Mutating an antibody Fv against a bacterial glutaredoxin

The target, a bacterial glutaredoxin: MNVTLYKSSLCPRCHLARKYLEQLKADQPDLEIEYVDILVSPRRTLSDGVRMIPAIKSGQDILSGIFLDKKTLAAFLDKIRQNSTR

The starting Fv, with its heavy chain (HC) and light chain (LC) each numbered sequentially: VH: EVQLQQSGPDLVKPGASVKISCKTSGYSFLFSIIHWVKQSHGKSLEWIGGIDAYDDITSYNQKFKDKATMTVDKSSSTGYMELRSLTSEDSAVYYCTRLTLIFSEGENPFYWGQGTLVTVSS VL: DIQMTQTTSSLSASLGDRVTITCSASQGISKFLNWYQQKPDGTVKLLIYYASNLASGVPSRFSGSGSGTDYSLTISNLEPEDIATYYCQQLGNVPLTFGGGTKLEIK

Backbone model:
């Protein structure tokens, strides 16, 4: 299962989202995380449909918000896993 | 459109305080990191610190930790920086800058206010 | 703290010239470097972010390059409106530090 986290090094909320996502990865050995910094790859961020950070994307599913807590991230990963069994 | 409008110039006495405002336009304030920058005459730009407009988390340059206090007012989409115990060394132009966490075509990740001149005179 | 050095504080050039302004960091900053233009009236604008990304609305005659500790800003065809002071800033580590600036003047 592949996910991409969109973030910025100057964004405290993005650091928290990264921390939570890495904690969830510890229990999910098949989870692969890619990190995209909006200052490094601005065109990719826009072409991926991302309009705010922090954001997480898998396939066509995008989750974004002012703050992404661990429960919200876990629910998103569960949704993606359910969709992939089809 | 995103605009940063700073308060006008201040002439203040030594020992006083000044509070500089930085008003952003529009709905994007909660998706902003507001930074403050000092420019002294004949010197380079110095980063004072930054504040997350959503949760008020701050990061200060240690040089300014005892001089500056950054705050935000979410209801007016305005950031503030208060400078206390003013001396002639605090005479400078102060800029607010904004890192946006909302990303649109045609917008830049960093915007600058017009600057606020603070003059400390006896 | 990461020290940023712009060794040339003032640079004179003629209209139409190719101008290069340099900026060095005291340690690697992994391309987390911005270039800003400050006009004589004090107005500051972003030119380049992440060493080489051209900001929206900035003329294509501006370009940035570099990696590690050494970075440069190039103006390929100097125009009258390019008369300004140019600053680099590192964003790789707090405190976020600026170079001393390079003032660009007409010969």
């Amino acid at each position: 299962m592949n996910v991409t986290l969109y973030k910025s090094s100057l964004c405290p909320r993005c650091h928290l989202a990264r921390k939570y996502l890495e904690q969830l990865k510890a229990d999910q050995p098949d989870l692969e995380i890619e990190y995209v910094d909006i200052l490094v790859s601005p065109r990719r961020t826009l072409s991926d449909g991302v309009r705010m950070i922090p954001a997480i994307k898998s396939g066509q599913d995008i989750l974004s918000g002012i703050f992404l807590d661990k429960k919200t991230l876990a629910a998103f990963l569960d949704k993606i896993r359910q969709n992939s069994t089809r | 459109e995103v605009q940063l409008q700073q308060s006008g110039p201040d002439l203040v006495k030594p020992g006083a305080s000044v509070k500089i405002s930085c008003k952003t336009s529009g709905y994007s304030f909660l998706f902003s990191i507001i930074h403050w920058v000092k420019q002294s005459h004949g010197k380079s730009l110095e980063w004072i610190g930054g504040i997350d407009a959503y949760d008020d988390i701050t990061s200060y340059n240690q040089k300014f930790k005892d001089k500056a206090t950054m705050t935000v007012d979410k209801s007016s989409s305005t950031g503030y920086m208060e400078l206390r115990s003013l001396t002639s060394e605090d005479s400078a132009v102060y800029y607010c800058t904004r890192l946006t966490l909302i990303f649109s075509e045609g917008e830049n990740p960093f915007y600058w206010g017009q600057g606020t001149l603070v003059t400390v005179s006896s | 703290d990461i020290q940023m050095t712009q060794t040339t504080s003032s640079l004179s050039a003629s209209l139409g010239d190719r101008v290069t302004i340099t900026c060095s960091a005291s340690q690697g900053i992994s391309k987390f470097l911005n270039w800003y233009q400050q006009k004589p009236d004090g107005t500051v604008k972003l030119l380049i972010y992440y060493a080489s990304n051209l900001a929206s609305g900035v003329p294509s005659r501006f370009s940035g390059s570099g990696s590690g500790t050494d970075y440069s800003l190039t103006i390929s065809n100097l125009e009258p409106e390019d008369i300004a002071t140019y600053y680099c800033q590192q964003l790789g580590n707090v405190p976020l530090t600026f170079g001393g600036g390079t003032k660009l003047e007409i010969k």

All structures and effects described here come from computation, and none has been measured in an experiment.

Round 1. We begin with LC F32Y + L91I. LC F32, in CDR-L1, rests against target V40, and LC L91, in CDR-L3, against target L10. The predicted effect is positive, and this variant becomes the parent sequence. The tyrosine keeps the V40 contact and adds a hydrogen bond to target D37, while the isoleucine only grazes target S9, L10 and L39. HC I102 also picks up target M52. This round alone cannot say which mutation helps.

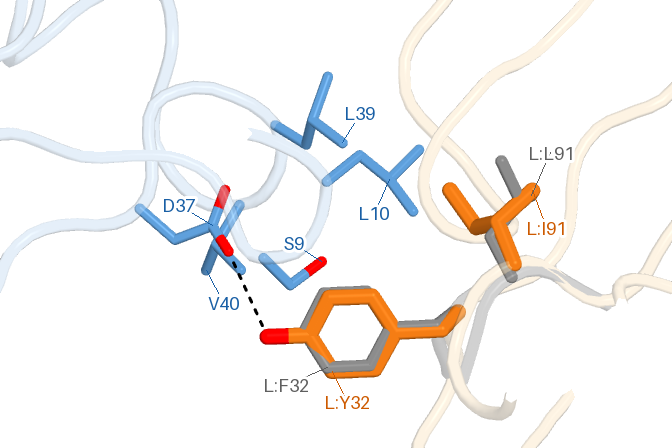
LC F32Y + L91I beside target S9, L10, D37, L39 and V40, with old side chains gray, new ones orange and target residues blue. In every panel, a dashed line is a polar contact in that particular model; only those that persist from model to model count as bonds in the text.

Round 2. HC Y54I + LC Y32W replaces two tyrosines: one in CDR-H2 that lies against target R13, I66 and F67, and the one just placed by target D37 and V40. The pair is predicted to be very damaging, and the model finds no reliable pose. Losing a broad ring at one site while enlarging another may spoil the fit.

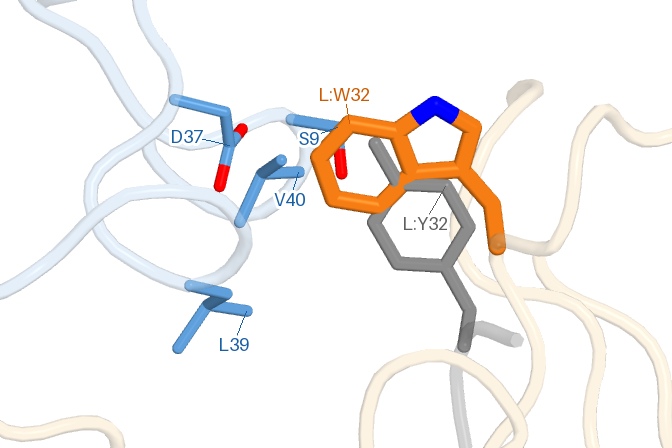
LC Y32W near target S9, D37, L39 and V40.

Round 3. In HC I102T + LC Y49W, the CDR-H3 isoleucine being replaced touches target M52, and the framework tyrosine touches target L39 and P42. By the model, the variant is less likely to bind. Its placement is uncertain, so either the more polar threonine or the bulkier tryptophan could be responsible.

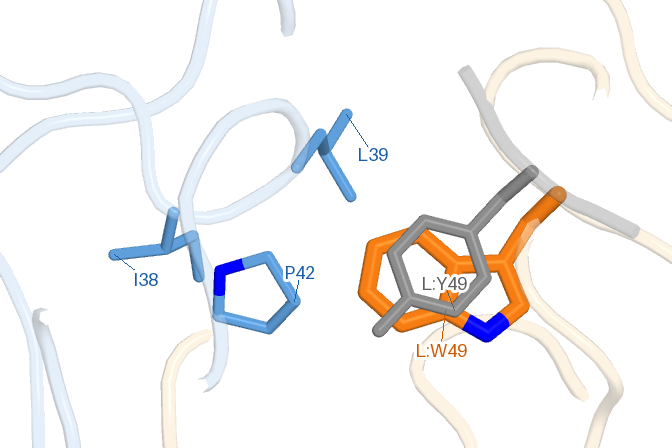
LC Y49W with target I38, L39 and P42.

Round 4. HC Y54I returns alone, removing the ring that covers target R13, I66 and F67. It is computed to be unfavorable, with no dependable pose. A flat ring probably suits the arginine and its hydrophobic neighbors better than a short, branched side chain. The loss is smaller than in round 2, suggesting that LC Y32W adds harm there.

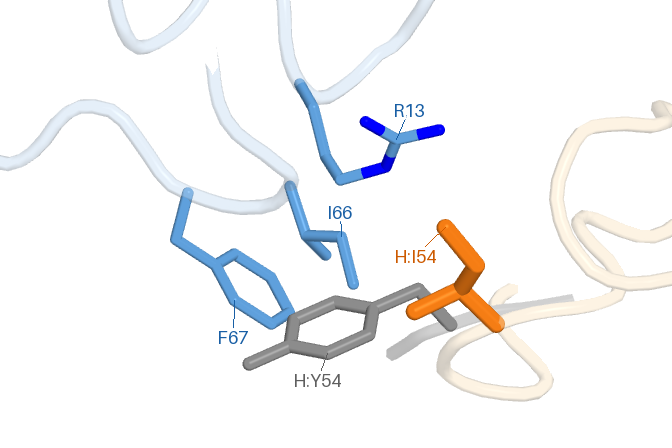
HC Y54I next to target R13, I66 and F67.

Round 5. HC Y54F + L99G takes the hydroxyl off the same tyrosine and removes a CDR-H3 side chain that contacts target L10. The predicted effect is strongly negative, and the complex cannot be modelled with confidence. Glycine may leave a cavity and loosen the loop, though the missing hydroxyl could matter too.

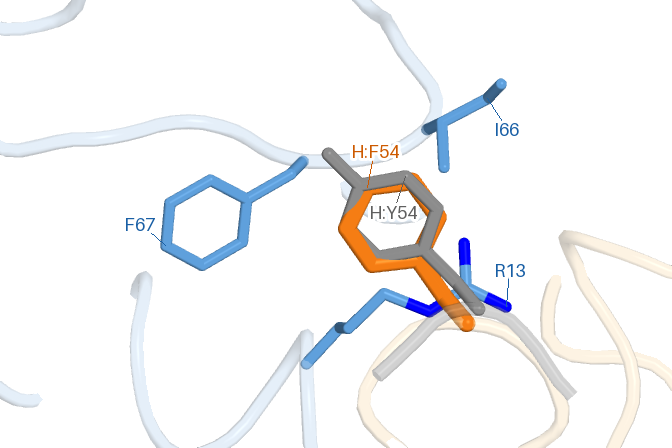
HC Y54F laid onto the parent sequence's pose, with target R13, I66 and F67.

Round 6. HC L99Y + P109F puts two aromatic rings into CDR-H3, where the leucine meets target L10 and the proline meets target L39. The combination is predicted to be advantageous and joins the parent sequence. HC Y99 retains L10 and adds packing and a hydrogen bond with target S8, while HC F109 spans target I38, L39 and P42. Elsewhere, HC E105 gains target L46 and LC N53 loses target P42. The larger side chains likely fill spare room, though their contributions cannot be separated.

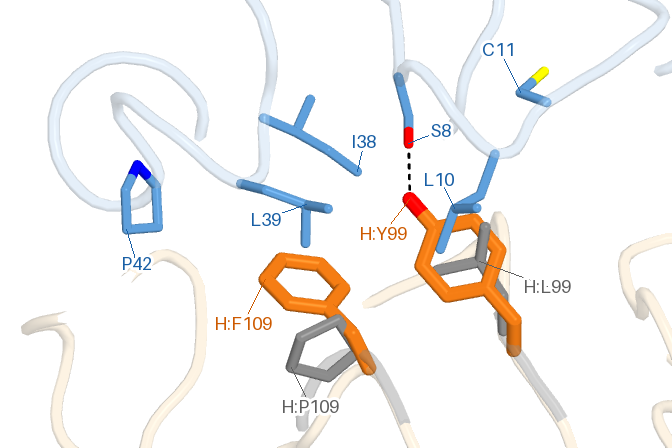
HC L99Y + P109F among target S8, L10, C11, I38, L39 and P42.

Round 7. LC Y32D swaps in an aspartate for the tyrosine that leans on target D37 and hydrogen bonds to it. The model makes this variant much less likely to bind and offers no trustworthy pose. A plausible cause is repulsion between two neighboring negative charges, on top of the lost ring.

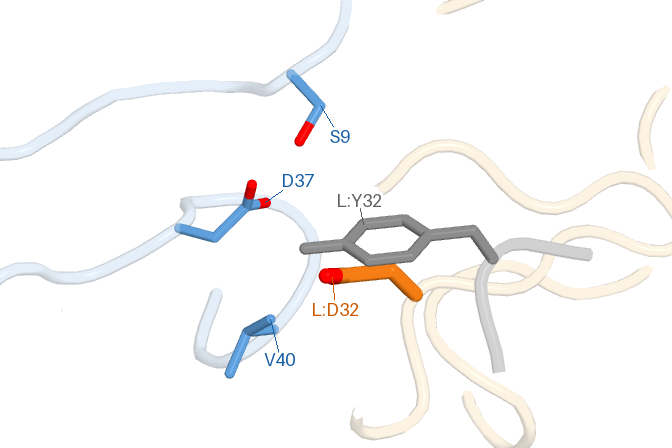
LC Y32D beside target S9, D37 and V40.

Round 8. HC Y99F + LC I91R alters two residues that touch target L10, with the tyrosine also bonded to target S8. The result is computed to be highly unfavorable. No convincing pose emerges, but a charged arginine beside a hydrophobic leucine is probably costly, and phenylalanine cannot make the S8 hydrogen bond.

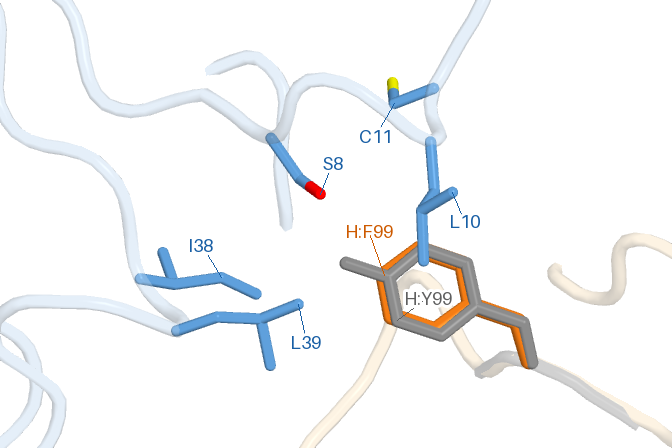
HC Y99F with target S8, L10, C11, I38 and L39.

Round 9. HC D55S changes a CDR-H2 aspartate that makes no lasting contact with the target. The predicted effect is strongly positive, and the mutation is carried forward. The serine makes no lasting contact either, although nearby HC I57 now touches target P12. The contacts hardly explain so large a gain; removing a charge from an aspartate-rich loop may let it settle differently.

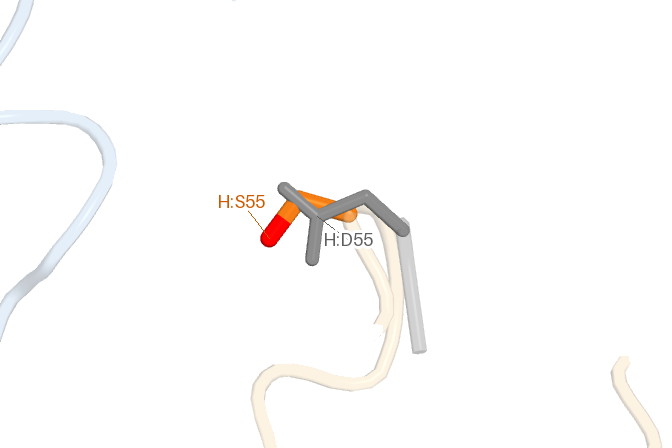
HC D55S, with no target residue near enough to be drawn.

Round 10. LC Y49W + N53V replaces the tyrosine lying on target L39 and P42, along with a CDR-L2 asparagine that hydrogen bonds to the L39 backbone. This is predicted to be damaging. The tryptophan holds only L39, and the valine has no stable contact. HC F103 loses target I53 and HC F109 loses target P42, while HC D52 gains target P12. The missing hydrogen bond and thinner packing probably outweigh that addition.

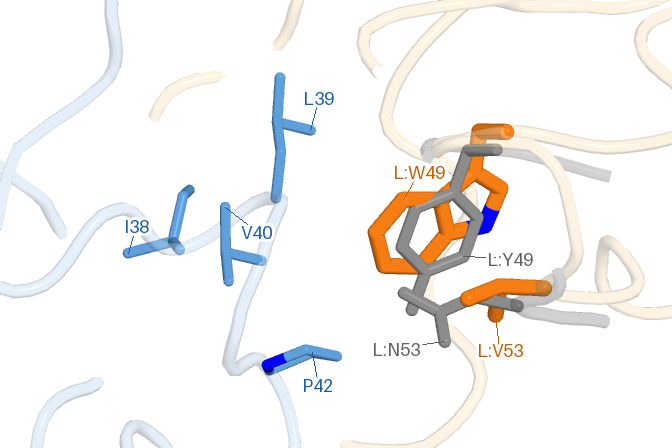
LC Y49W + N53V near target I38, L39, V40 and P42.

Round 11. HC F103Y adds a hydroxyl to a CDR-H3 ring nestled among target I38, T45, L46, V50, R51, M52 and I53. The predicted effect is negative. The backbone hydrogen bond with R51 survives, but the side chain now touches only target P42 and L46, and HC I102 loses M52. This largely hydrophobic pocket seems to accommodate the hydroxyl poorly.

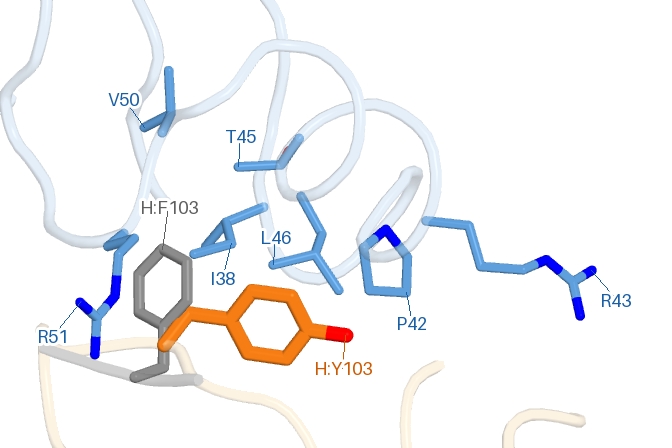
HC F103Y among target I38, P42, T45, L46, V50 and R51.

Round 12. HC F103I exchanges the same pocket phenylalanine for a smaller, branched side chain. It is computed to be favorable and enters the parent sequence. The isoleucine contacts target I38, T45, L46, R51 and M52 and keeps the backbone bond. HC D52 gains packing with target P12, as does LC Y32 with target D37, while HC I102 loses M52. A compact hydrophobic residue may let the surrounding loops sit better.

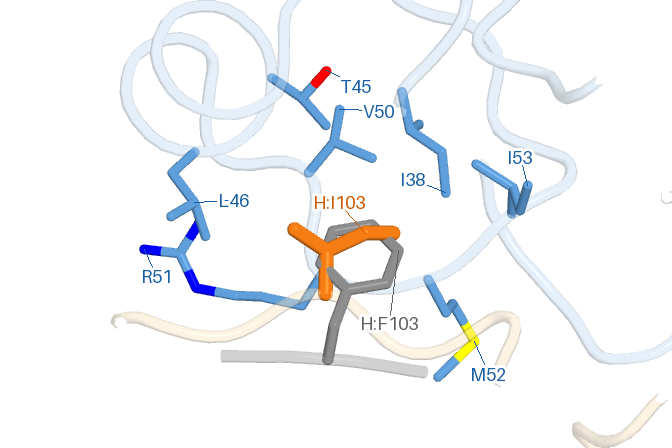
HC F103I among target I38, T45, L46, R51, M52 and I53.

Round 13. HC Y99L + LC I91G shrinks the tyrosine that reaches target S8, L10 and L39, and the isoleucine that also meets L10. By the model, the variant is far less likely to bind, and its pose is unresolved. Together the mutations probably strip too much packing from L10, besides removing the bond to S8.

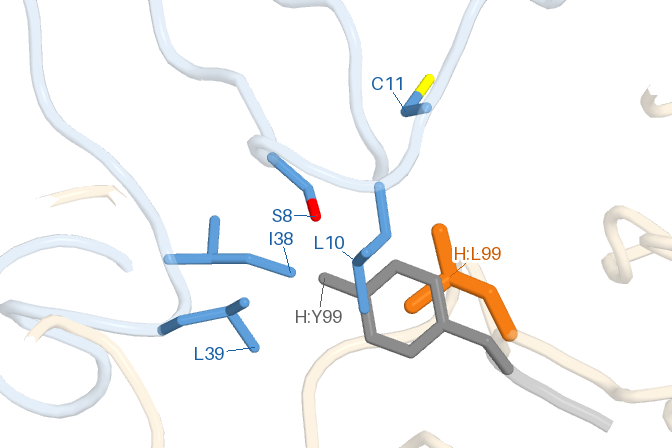
HC Y99L beside target S8, L10, C11, I38 and L39.

Round 14. LC Y32F restores the starting residue, in place of a tyrosine that touches target D37 and V40 and hydrogen bonds to D37. It is predicted to be tolerated, with no clear change, so the parent sequence keeps tyrosine. Phenylalanine still touches both residues, and HC D52 gains a hydrogen bond to the target R13 backbone. The ring appears to matter more than its hydroxyl.

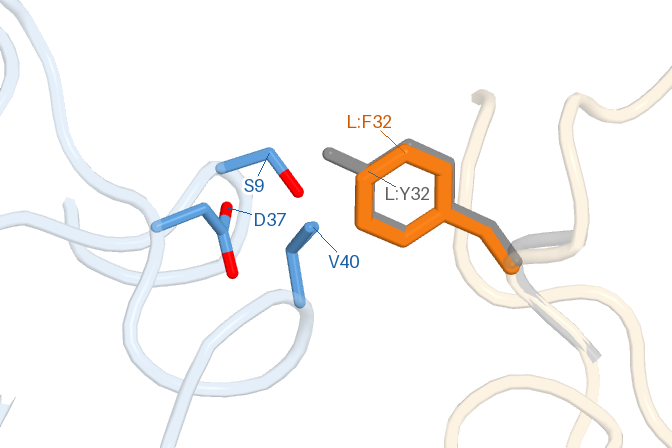
LC Y32F with target S9, D37 and V40.

Round 15. HC I103Q brings a polar amide to the spot where isoleucine contacts target I38, T45, L46, R51 and M52. The mutation is predicted to be severely damaging. Glutamine keeps the R51 backbone bond, touches target I38, P42 and L46, and adds a hydrogen bond to the P42 backbone. That bond apparently cannot repay the lost hydrophobic fit.

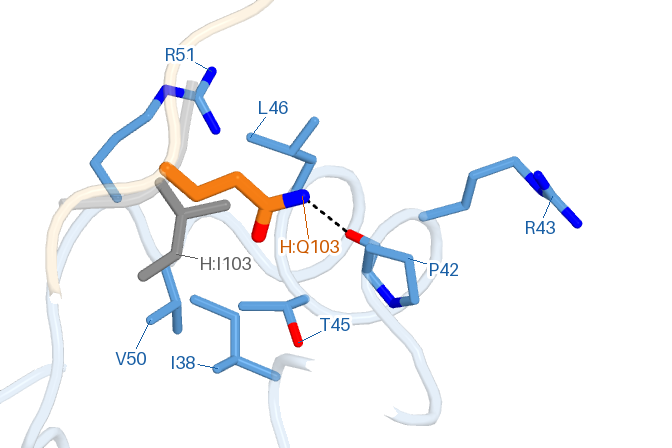
HC I103Q near target I38, P42, T45, L46 and R51.

Round 16. HC I57V + LC I91Q changes two isoleucines, the first resting on target P12 and the second on target L10. A large negative effect is predicted. Both new residues keep those partners, but HC F110 loses target L39 and LC Y32 loses target V40. A polar glutamine beside L10 is a reasonable suspect, though the shorter valine may share the blame.

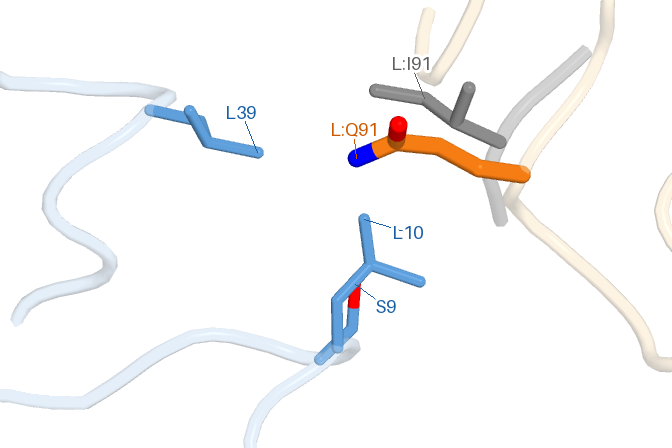
LC I91Q next to target S9, L10 and L39.

Round 17. HC I103E places a carboxylate where isoleucine fills the pocket of target I38, T45, L46, R51 and M52. It is computed to be very unfavorable, and no reliable pose is found. Burying a charge here probably costs more than any attraction to R51 returns.

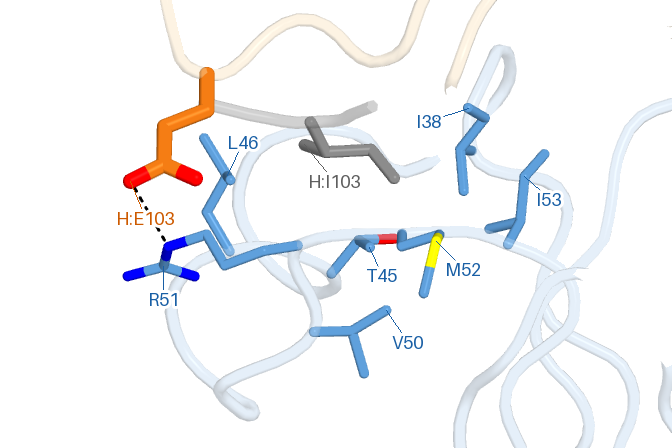
HC I103E among target I38, T45, L46, R51, M52 and I53.

The best design is the parent sequence from round 12, carrying HC D55S + L99Y + F103I + P109F and LC F32Y + L91I. By the model, it is far more likely to bind than the starting Fv.

Its sequence: VH: EVQLQQSGPDLVKPGASVKISCKTSGYSFLFSIIHWVKQSHGKSLEWIGGIDAYSDITSYNQKFKDKATMTVDKSSSTGYMELRSLTSEDSAVYYCTRYTLIISEGENFFYWGQGTLVTVSS VL: DIQMTQTTSSLSASLGDRVTITCSASQGISKYLNWYQQKPDGTVKLLIYYASNLASGVPSRFSGSGSGTDYSLTISNLEPEDIATYYCQQIGNVPLTFGGGTKLEIK

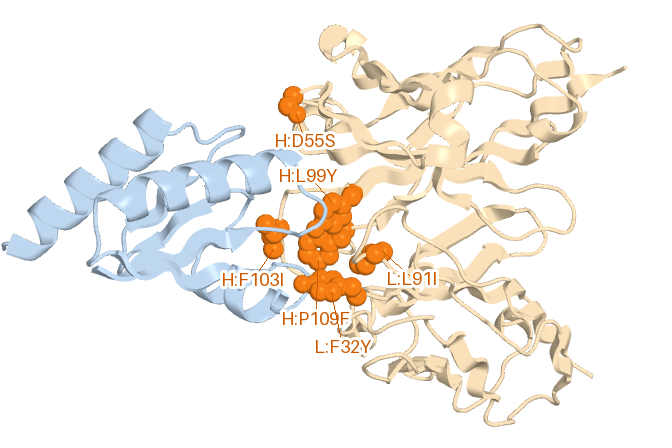
The final complex, with the target pale blue, the binder pale orange and the side chains that differ from the start as orange spheres.

The predictions favor a binder that covers this target's hydrophobic surface, with CDR-H3 at the center. HC L101 and I103 make backbone hydrogen bonds with target I53 and R51, respectively, and the pocket around HC 103 prefers a compact, nonpolar side chain. The aromatic pair HC Y99 and F109 covers the area from target S8 and L10 to I38 and L39. Around this core, the model favors a hydrophobic LC 91 against target L10, tyrosine or phenylalanine at LC 32, tyrosine at HC 54 against target R13, and serine over aspartate at HC 55.

The predictions argue against tyrosine, glutamine or glutamate at HC 103, an acid facing target D37, and isoleucine at HC 54. On the weaker evidence of paired mutations, they also discourage small, polar or charged replacements at LC 91, shrinking HC 99, and disturbing LC Y49 and N53 beside target L39. An extra hydrogen bond is not expected to make up for lost hydrophobic packing.